The target is an arrestin-like N-terminal domain-containing protein from Mucoraceae.

Target sequence: MKITSPTNDQSVRAGEKILIKYVMQPLVFKGTSNGYAKSLKINFHKRTGDQKQGFLENIYPSCPVTAQNDKYKAHSYYWTVPEGTAPGSYAFDFVEVVQLRRQQMTVEETVKVNVVD

Starting binder: DEVFRPVYYITIPKDDGDRDLKLSLSPFDDEEEAEEVREAIMEYFGLSPDSVVIVPVEELRRRR

The predicted pose of the binder on its target:
């Protein structure tokens, strides 16, 4: 999975409708399937420096993870930053579960954003 | 009676400036499988070859 929006360090405003976009592809090495994406969820939280704070919102509990055969497939969502969101450092967590041949791998990718006035 | 056998951990060192990925993945018993998965991860997430690392760890195991 490749995240194309939001971009790291993107500035957003409370009440702003933002684009969340990611591209899914087959998990393939040298023409052989090594696995597939099983699930994806997206969370939003406040940060202090590099540390996650206690505010956590589950934006999308079950995102589409489909990819067309040997091609890439883009998935897009609009999400509105809650009107009461205080300015500061925030992040999106993209939590993907990938099924491999003999185990499941969990991958968490974090995209930092700034909520500005 | 017992022999050391390697297991292979796949890691992404934290020192990549633009990407923050955390893997939760059990180690592999087979180095060739670990390398195939490492390269698949590298391409799947668009990571540089140096950013996905195999770390061999010796474990004391029973023979065969």
């Amino acid at each position: 999975m490749k995240i194309t929006s939001p971009t790291n360090d993107q500035s957003v405003r409370a009440g702003e409708k933002i684009l969340i976009k990611y591209v899914m592809q087959p998990l393939v090495f040298k023409g052989t399937s090594n696995g597939y994406a099983k699930s994806l969820k997206i969370n939003f939280h406040k940060r202090t420096g590099d540390q996650k704070q206690g505010f956590l919102e589950n934006i999308y509990p079950s995102c589409p993870v489909t990819a067309q055969n040997d091609k890439y497939k883009a998935h897009s969502y609009y999400w509105t930053v809650p009107e009461g969101t205080a300015p500061g450092s925030y992040a999106f967590d993209f939590v993907e579960v990938v099924q491999l041949r003999r185990q499941q791998m969990t991958v968490e990718e974090t995209v930092k954003v700034n909520v500005v006035d | 009676d017992e022999v050391f056998r390697p297991v292979y951990y796949i890691t992404i060192p934290k020192d990549d400036g633009d990407r923050d990925l955390k893997l939760s993945l059990s180690p592999f018993d087979d180095e060739e499988e670990a390398e195939e998965v490492r390269e698949a991860i590298m391409e799947y997430f668009g990571l540089s070859p140096d950013s996905v690392v195999i770390v061999p760890v010796e474990e004391l195991r029973r023979r065969r």

All structures and binding changes here come from a computational model, and none is measured.

## Trial 1

Problem: We are choosing designs to keep. Should a binder with Val3Leu, Leu23Met and Tyr44His bind worse than the starting design, our incumbent?

Solution: No, it is predicted to bind about equally, so the incumbent stays. On the binder's first helix, His44 keeps tyrosine's hydrogen bonds to target Met1 and Glu96, suggesting that a smaller polar ring can serve, though it loses target Pro26. Met23, on the second strand, adds target Met105 to leucine's contact with Val107. Position 3 makes no steady contact.

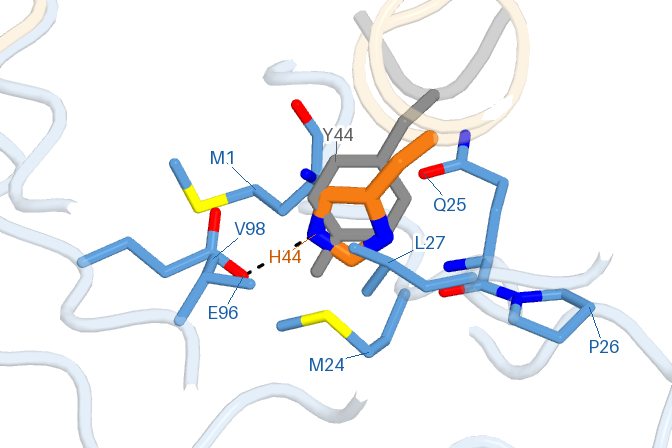
Tyr44His near target Met1, Gln25, Leu27 and Glu96, with the old side chain gray, the new one orange and target residues blue. In every panel, a dashed line is a polar contact in that particular model; the discussion ignores those that don't recur across predictions.

## Trial 2

Problem: Suppose someone swaps in Asp18Ser, Glu36Gln, Val37Pro and Glu39Ile. Is that an upgrade?

Solution: No, the prediction is more of a wash, and none is kept. Helix positions 36 and 39 still rest against target Phe29, so neither seems to need a charge. Gln36 adds a hydrogen bond to target Asn34, while binder Tyr44 loses its backbone bond to target Met1. Positions 18 and 37 give up only glancing contacts.

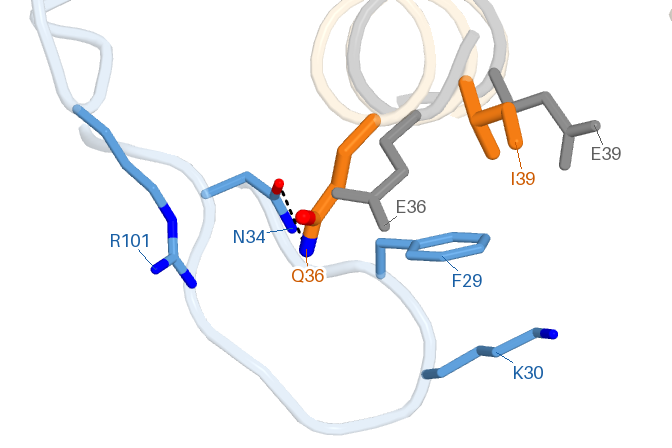
Glu36Gln and Glu39Ile near target Phe29 and Asn34.

## Trial 3

Problem: True or false: Ser26Leu, Phe28Thr and Ile41Phe weaken binding.

Solution: True, predicted binding is far weaker, and the variant is dropped. The model cannot place it reliably, so any explanation is tentative. Ile41 packs from the helix against target Met105, where a rigid ring may not fit. The loop substitutions, both beside target Gln103, could also be responsible.

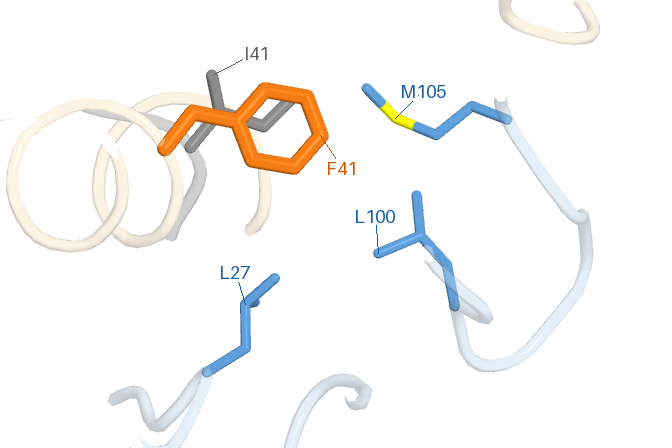
Ile41Phe with target Leu27, Leu100 and Met105.

## Trial 4

Problem: Where does the Arg19Gln, Ser26Arg, Glu36Ser variant land relative to the incumbent?

Solution: Below it in predicted binding, so it is set aside. In the loop before the second strand, neutral Gln19 cannot retain arginine's salt bridge to target Glu109. Ser36 trades target Phe29 for a hydrogen bond to Asn34. These losses may outweigh Arg26's new bond to the backbone of target Arg102.

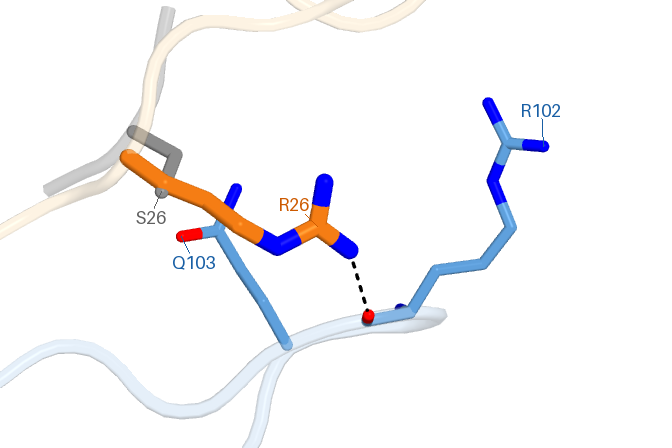
Ser26Arg beside target Arg102 and Gln103.

## Trial 5

Problem: Is the Leu23Met, Val37Leu, Glu39Gln variant going to bind worse?

Solution: No, it is predicted to bind better and becomes the incumbent. Valine at helix position 37 only grazes target Leu100, whereas the longer leucine packs against it and Asn34. Met23 shifts from target Val107 to Met105, binder Leu21 picks up Val107, and Gln39 stays on target Phe29. Fuller hydrophobic packing plausibly helps, though Leu23Met brings no net gain in trial 1 and no substitution is isolated.

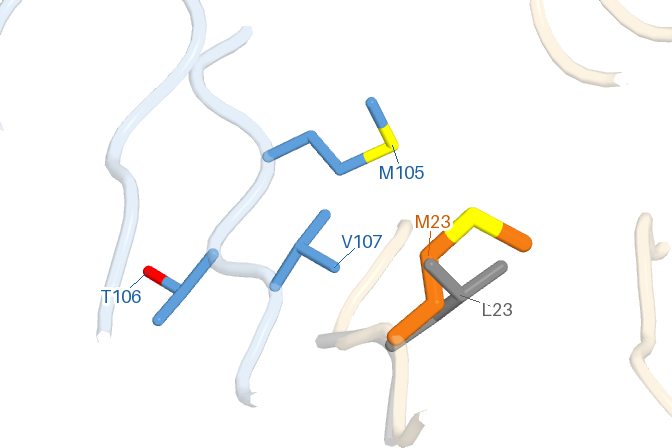
Leu23Met beside target Met105, Thr106 and Val107.

## Trial 6

Problem: Estimate whether Leu21Tyr, Leu25Gly, Ser26Asn and Glu36Phe improve, impair or maintain binding.

Solution: They likely impair it severely and are discarded. The modelled binder shifts, and strand residues Asp20 and Lys22 lose their backbone pairing with target Thr110 and Glu108, respectively. Gly25 has no side chain to cover target Met105, and bulky Tyr21 moves there from target Glu109. New contacts from Phe36 to target Lys30 and Thr32, and from Asn26 to target Arg102, apparently cannot compensate.

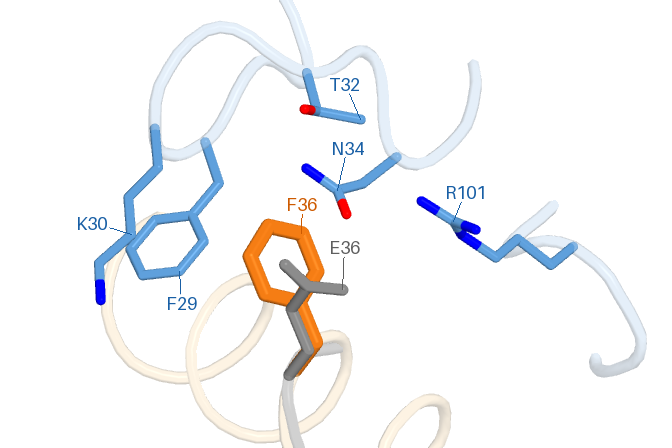
Glu36Phe near target Phe29, Lys30 and Thr32, with the old binder laid onto the new pose.

## Trial 7

Problem: In deciding what to keep, should we expect Ser24Ile, Asp29Glu, Phe45Tyr and Glu58Trp to bind worse than the incumbent?

Solution: No, the variant is predicted to bind better, and all four carry forward. On the helix, Tyr45 retains phenylalanine's packing on target Val107 and adds a hydrogen bond to Glu96, a natural role for its hydroxyl. Ile24 keeps the backbone bond to target Thr106, and its branched side chain may steady the strand. Positions 29 and 58 make no steady contact. The credit belongs to the set.

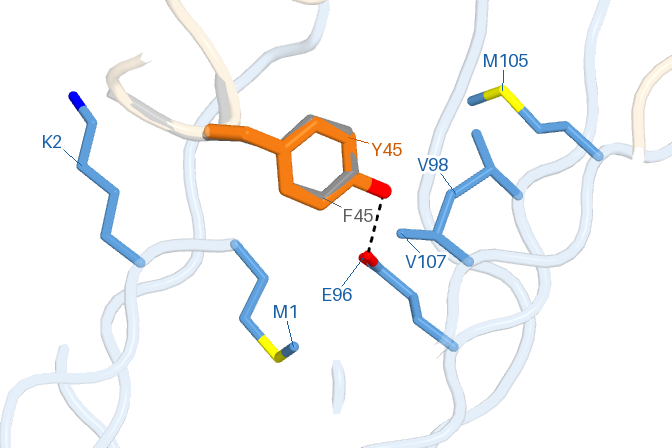
Phe45Tyr near target Glu96 and Val107.

## Trial 8

Problem: Would swapping in Met23Ile, Leu25Ile, Glu36Gln and Tyr44His be an upgrade?

Solution: No, it is a predicted downgrade and is not kept. Both isoleucines preserve their positions' contacts. On the helix, Gln36 leaves target Phe29 for Asn34, His44 loses target Pro26 and Glu96, and binder Glu33 loses its salt bridge to target Arg102. Gln36 and His44 each appear in an earlier neutral variant, so any cost from them seems to depend on context.

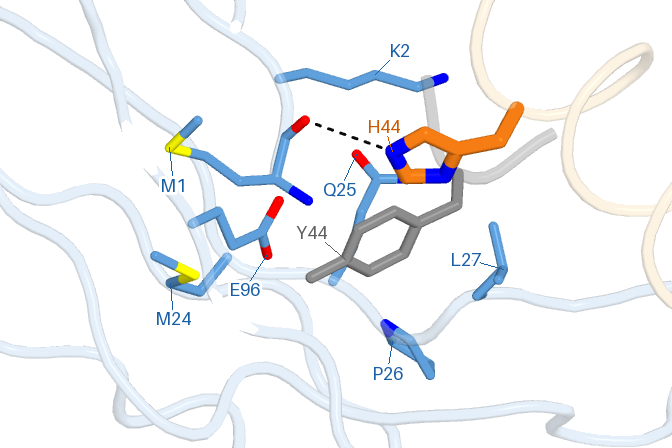
Tyr44His near target Met1, Lys2, Gln25 and Leu27.

## Trial 9

Problem: True or false: Asp20Glu, Leu25Ile and Ser26Pro make a weaker binder.

Solution: True, it is computed to be weaker, and the incumbent stays. The longer Glu20 reaches from the strand to form salt bridges with target Arg47 and Lys112, but binder Arg19 loses its bridge to target Glu109. In the loop, Ile25 leaves target Gln103, and Pro26 replaces a backbone bond to it with packing. The new charge pairs may not repay these rearrangements.

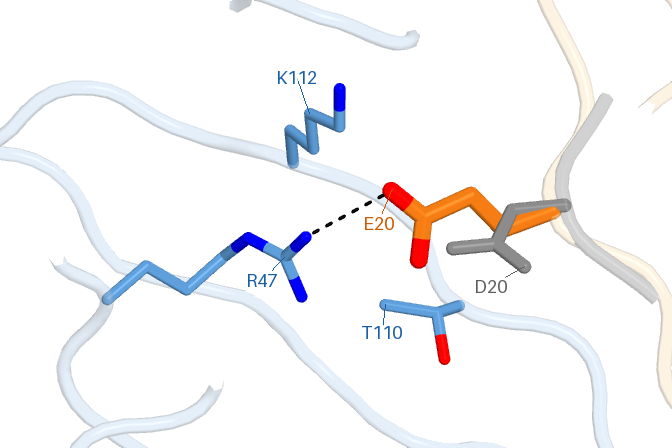
Asp20Glu near target Arg47, Thr110 and Lys112.

## Trial 10

Problem: Where do Lys14Pro, Lys22Ala, Glu36Gln and Tyr44His put the binder relative to the incumbent?

Solution: Far below it, by prediction, so they are dropped. As in trial 8, Gln36 leaves target Phe29 and His44 leaves target Glu96. Ala22 keeps its backbone bond to target Glu108, and loop position 14 makes no steady contact, so the contacts do not explain the larger fall.

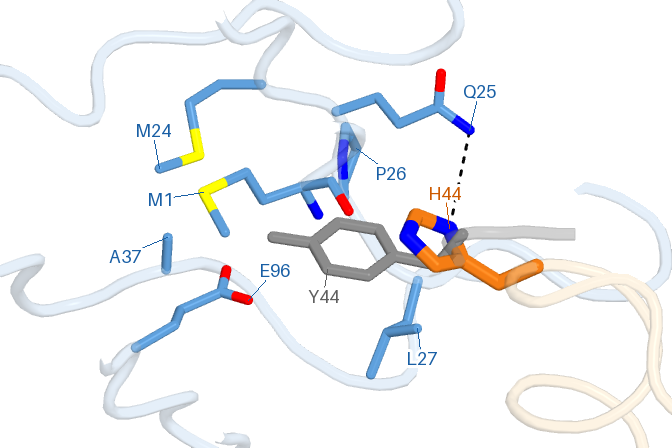
Tyr44His near target Met1, Gln25, Leu27 and Glu96.

## Trial 11

Problem: Will the Arg19Lys, Lys22Pro, Leu25Pro variant bind worse?

Solution: Yes, far worse in the model, and it is discarded. Proline lacks a backbone amide hydrogen, which probably disrupts the strand: position 22 loses its bond to target Glu108, and the flanking bonds to target Thr106 and Thr110 go too. Pro25 leaves target Met105, and Lys19, despite its charge, loses the bridge to target Glu109.

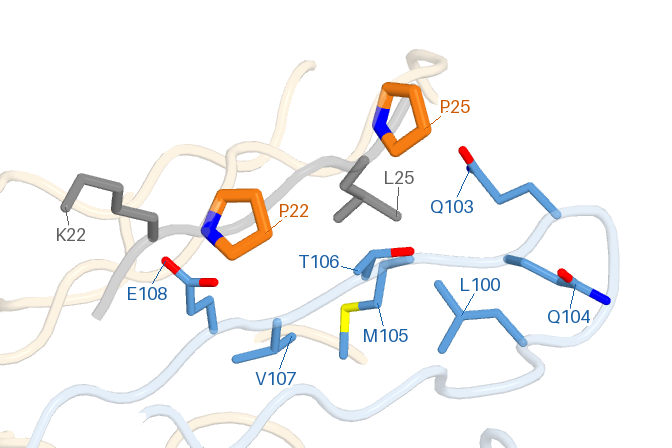
Lys22Pro and Leu25Pro along target Gln103 to Glu108.

## Trial 12

Problem: Estimate whether Leu21Arg, Ile24Met and Tyr44Ala improve, impair or maintain binding.

Solution: They likely impair it greatly and are not kept. Ala44 retains the backbone bond to target Met1 but gives up tyrosine's packing on Met1, Gln25, Pro26, Leu27 and Glu96. Uncovering that patch may cost more than the strand gains from Arg21's salt bridge to target Glu109 and Met24's packing on target Thr106.

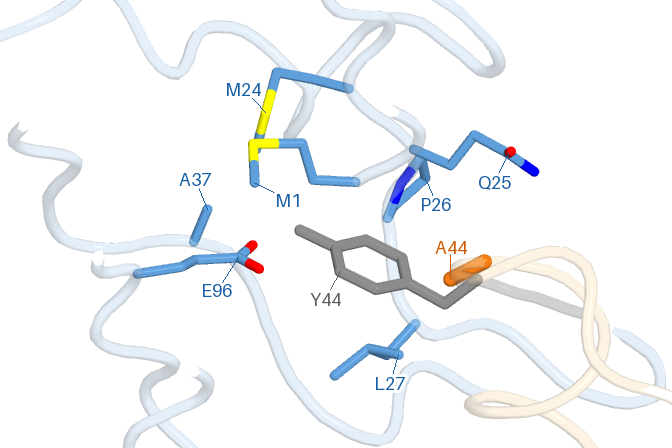
Tyr44Ala near target Met1, Gln25, Pro26, Leu27 and Glu96.

## Trial 13

Problem: As a candidate to keep, should the Asp20Lys, Leu21Asn, Ser26His, Leu37Thr variant bind worse than the incumbent?

Solution: Yes, it is predicted to bind far worse, so we pass. Lys20 and Asn21 no longer hold target Thr110 and Glu109. Lysine may be repelled by nearby target Arg47 and Lys112, and asparagine lacks leucine's hydrophobic bulk. His26 and Thr37 still reach target Gln103 and Leu100, which points suspicion toward the strand substitutions.

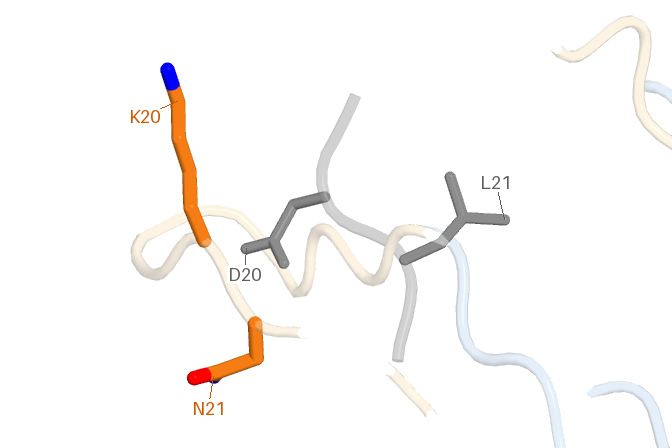
Asp20Lys and Leu21Asn, with the old binder laid onto the new pose and no target residue close enough to draw.

## Trial 14

Problem: Suppose we introduce Leu21Asn, Lys22Asn, Glu36Ile and Tyr44Trp. Is that an upgrade?

Solution: No, it is a large predicted downgrade and is dropped. No trustworthy pose emerges, so contacts cannot explain it. Asparagines may destabilize the strand facing target Glu108 and Glu109, or tryptophan may crowd the site around target Leu27.

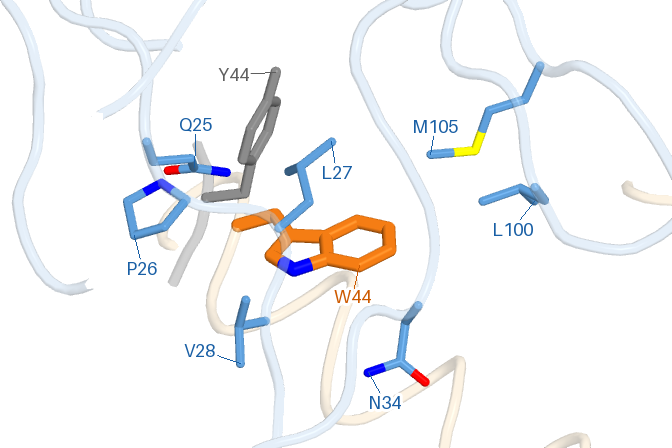
Tyr44Trp with target Gln25, Pro26 and Leu27.

## Trial 15

Problem: True or false: Leu25Val, Ser26Asp, Gln39Tyr and Tyr44Pro weaken binding.

Solution: False; predicted binding barely shifts, and the incumbent stays. Val25 and Asp26 preserve the loop's contacts with target Gln103 and Met105, and Tyr39 stays on target Phe29. Pro44 loses target Glu96 but still packs on Gln25 and Leu27, while binder Tyr45 adds packing on Glu96. Position 44 therefore seems not to require an aromatic ring.

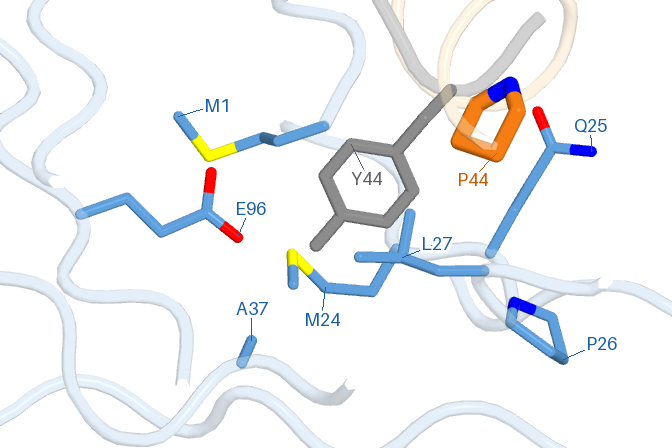
Tyr44Pro near target Met1, Gln25 and Leu27.

## Trial 16

Problem: Where does the Arg19Ala, Asp20Tyr, Met23Trp, Glu33Leu variant land against the incumbent?

Solution: Far below it in predicted binding, so it is discarded. Ala19 and helix residue Leu33 cannot form the salt bridges to target Glu109 and Arg102. Tyr20 loses target Thr110, and Trp23 loses target Met105 and Val107, suggesting that these large rings fit the paired strands poorly.

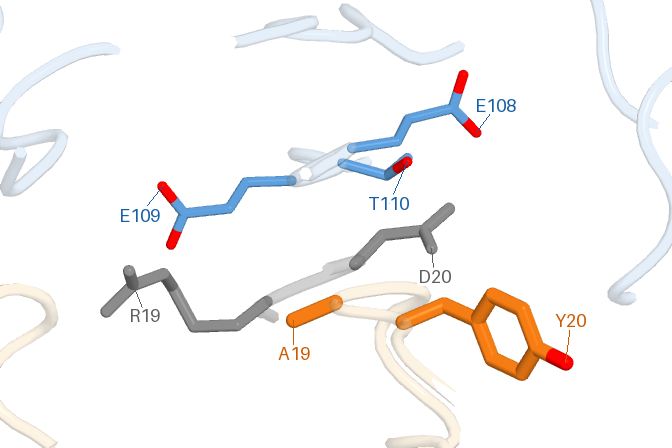
Asp20Tyr and Arg19Ala near target Glu108, Glu109 and Thr110, with the old binder laid onto the new pose.

## Trial 17

Problem: Is the Phe4Tyr, Asp20Glu, Leu21Met variant going to bind worse?

Solution: No, about equally in the model, so the incumbent stays. Glu20 keeps target Thr110 and adds a salt bridge to Arg47, with no net benefit, perhaps because exposed charge pairs compete with water. Met21 packs on target Glu109 as leucine does, and position 4 makes no steady contact.

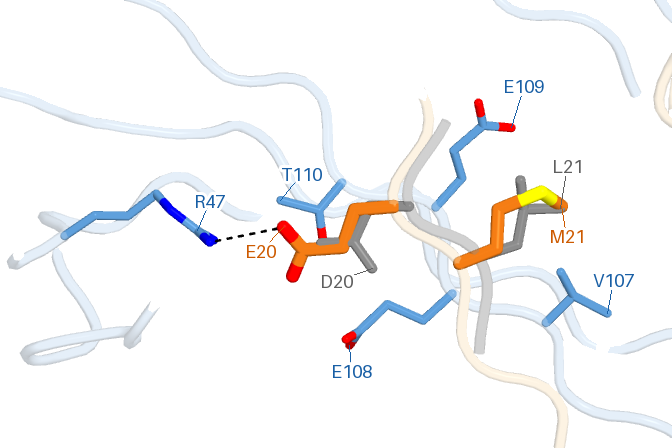
Asp20Glu and Leu21Met near target Arg47, Glu109 and Thr110.

## Trial 18

Problem: Estimate whether Asp20Asn, Ile24Thr, Leu25Ala and Tyr44Phe improve, impair or maintain binding.

Solution: They likely impair it sharply and are dropped. Asn20 and Thr24 keep their backbone bonds, but the small Ala25 loses target Gln103, and Phe44 loses the hydrogen bonds to target Met1 and Glu96. Binder Arg19 also parts from target Glu109. The losses probably accumulate, since trial 15 tolerates a position 44 with no hydroxyl.

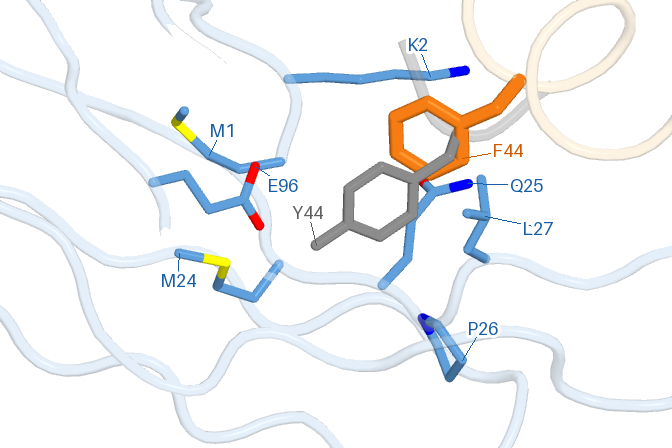
Tyr44Phe near target Met1, Lys2, Gln25, Leu27 and Glu96.

## What the predictions favor

The best design comes from trial 7 and carries Leu23Met, Ser24Ile, Asp29Glu, Val37Leu, Glu39Gln, Phe45Tyr and Glu58Trp. Its interface is modelled with confidence, and it is predicted to bind better than the start.

Final binder: DEVFRPVYYITIPKDDGDRDLKMILSPFEDEEEAEELRQAIMEYYGLSPDSVVIVPVWELRRRR

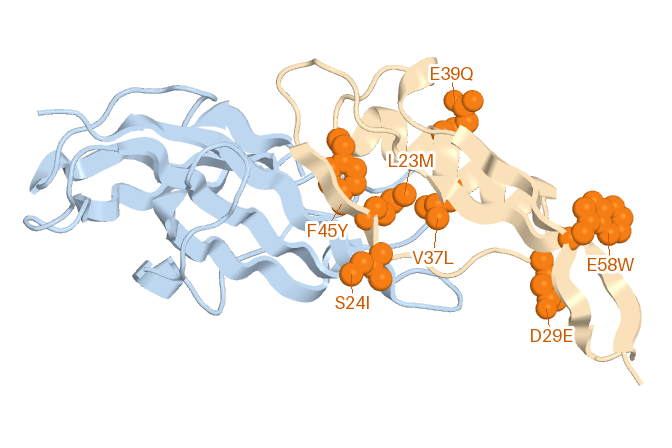
The final complex, with the target pale blue, the binder pale orange and side chains that differ from the start as orange spheres.

Every trial combines substitutions, so individual preferences are inferences. The predictions favor a binder strand whose positions 20, 22 and 24 pair by their backbones with target Thr110, Glu108 and Thr106. They favor arginine at binder position 19 for target Glu109, an acid at 20, and medium-sized hydrophobic side chains at 21, 23 and 25 along target Glu109, Val107 and Met105.

On the binder's helix, they favor Glu33 against target Arg102, Leu37 on target Leu100, Ile41 on target Met105, and Tyr45 packing on target Val107 while bonding to Glu96. Positions 36 and 39 cover target Phe29 and tolerate some variety. Position 44 should cover the patch around target Gln25 and Leu27, as tyrosine does, though histidine and proline can serve in some combinations.

The predictions argue against proline at 22, asparagine at 21, lysine at 20, large rings at 20, 21, 23 or 41, glycine, alanine or proline at 25, and alanine, phenylalanine or tryptophan at 44. They give little reason to trade strand pairing or hydrophobic packing for an extra salt bridge.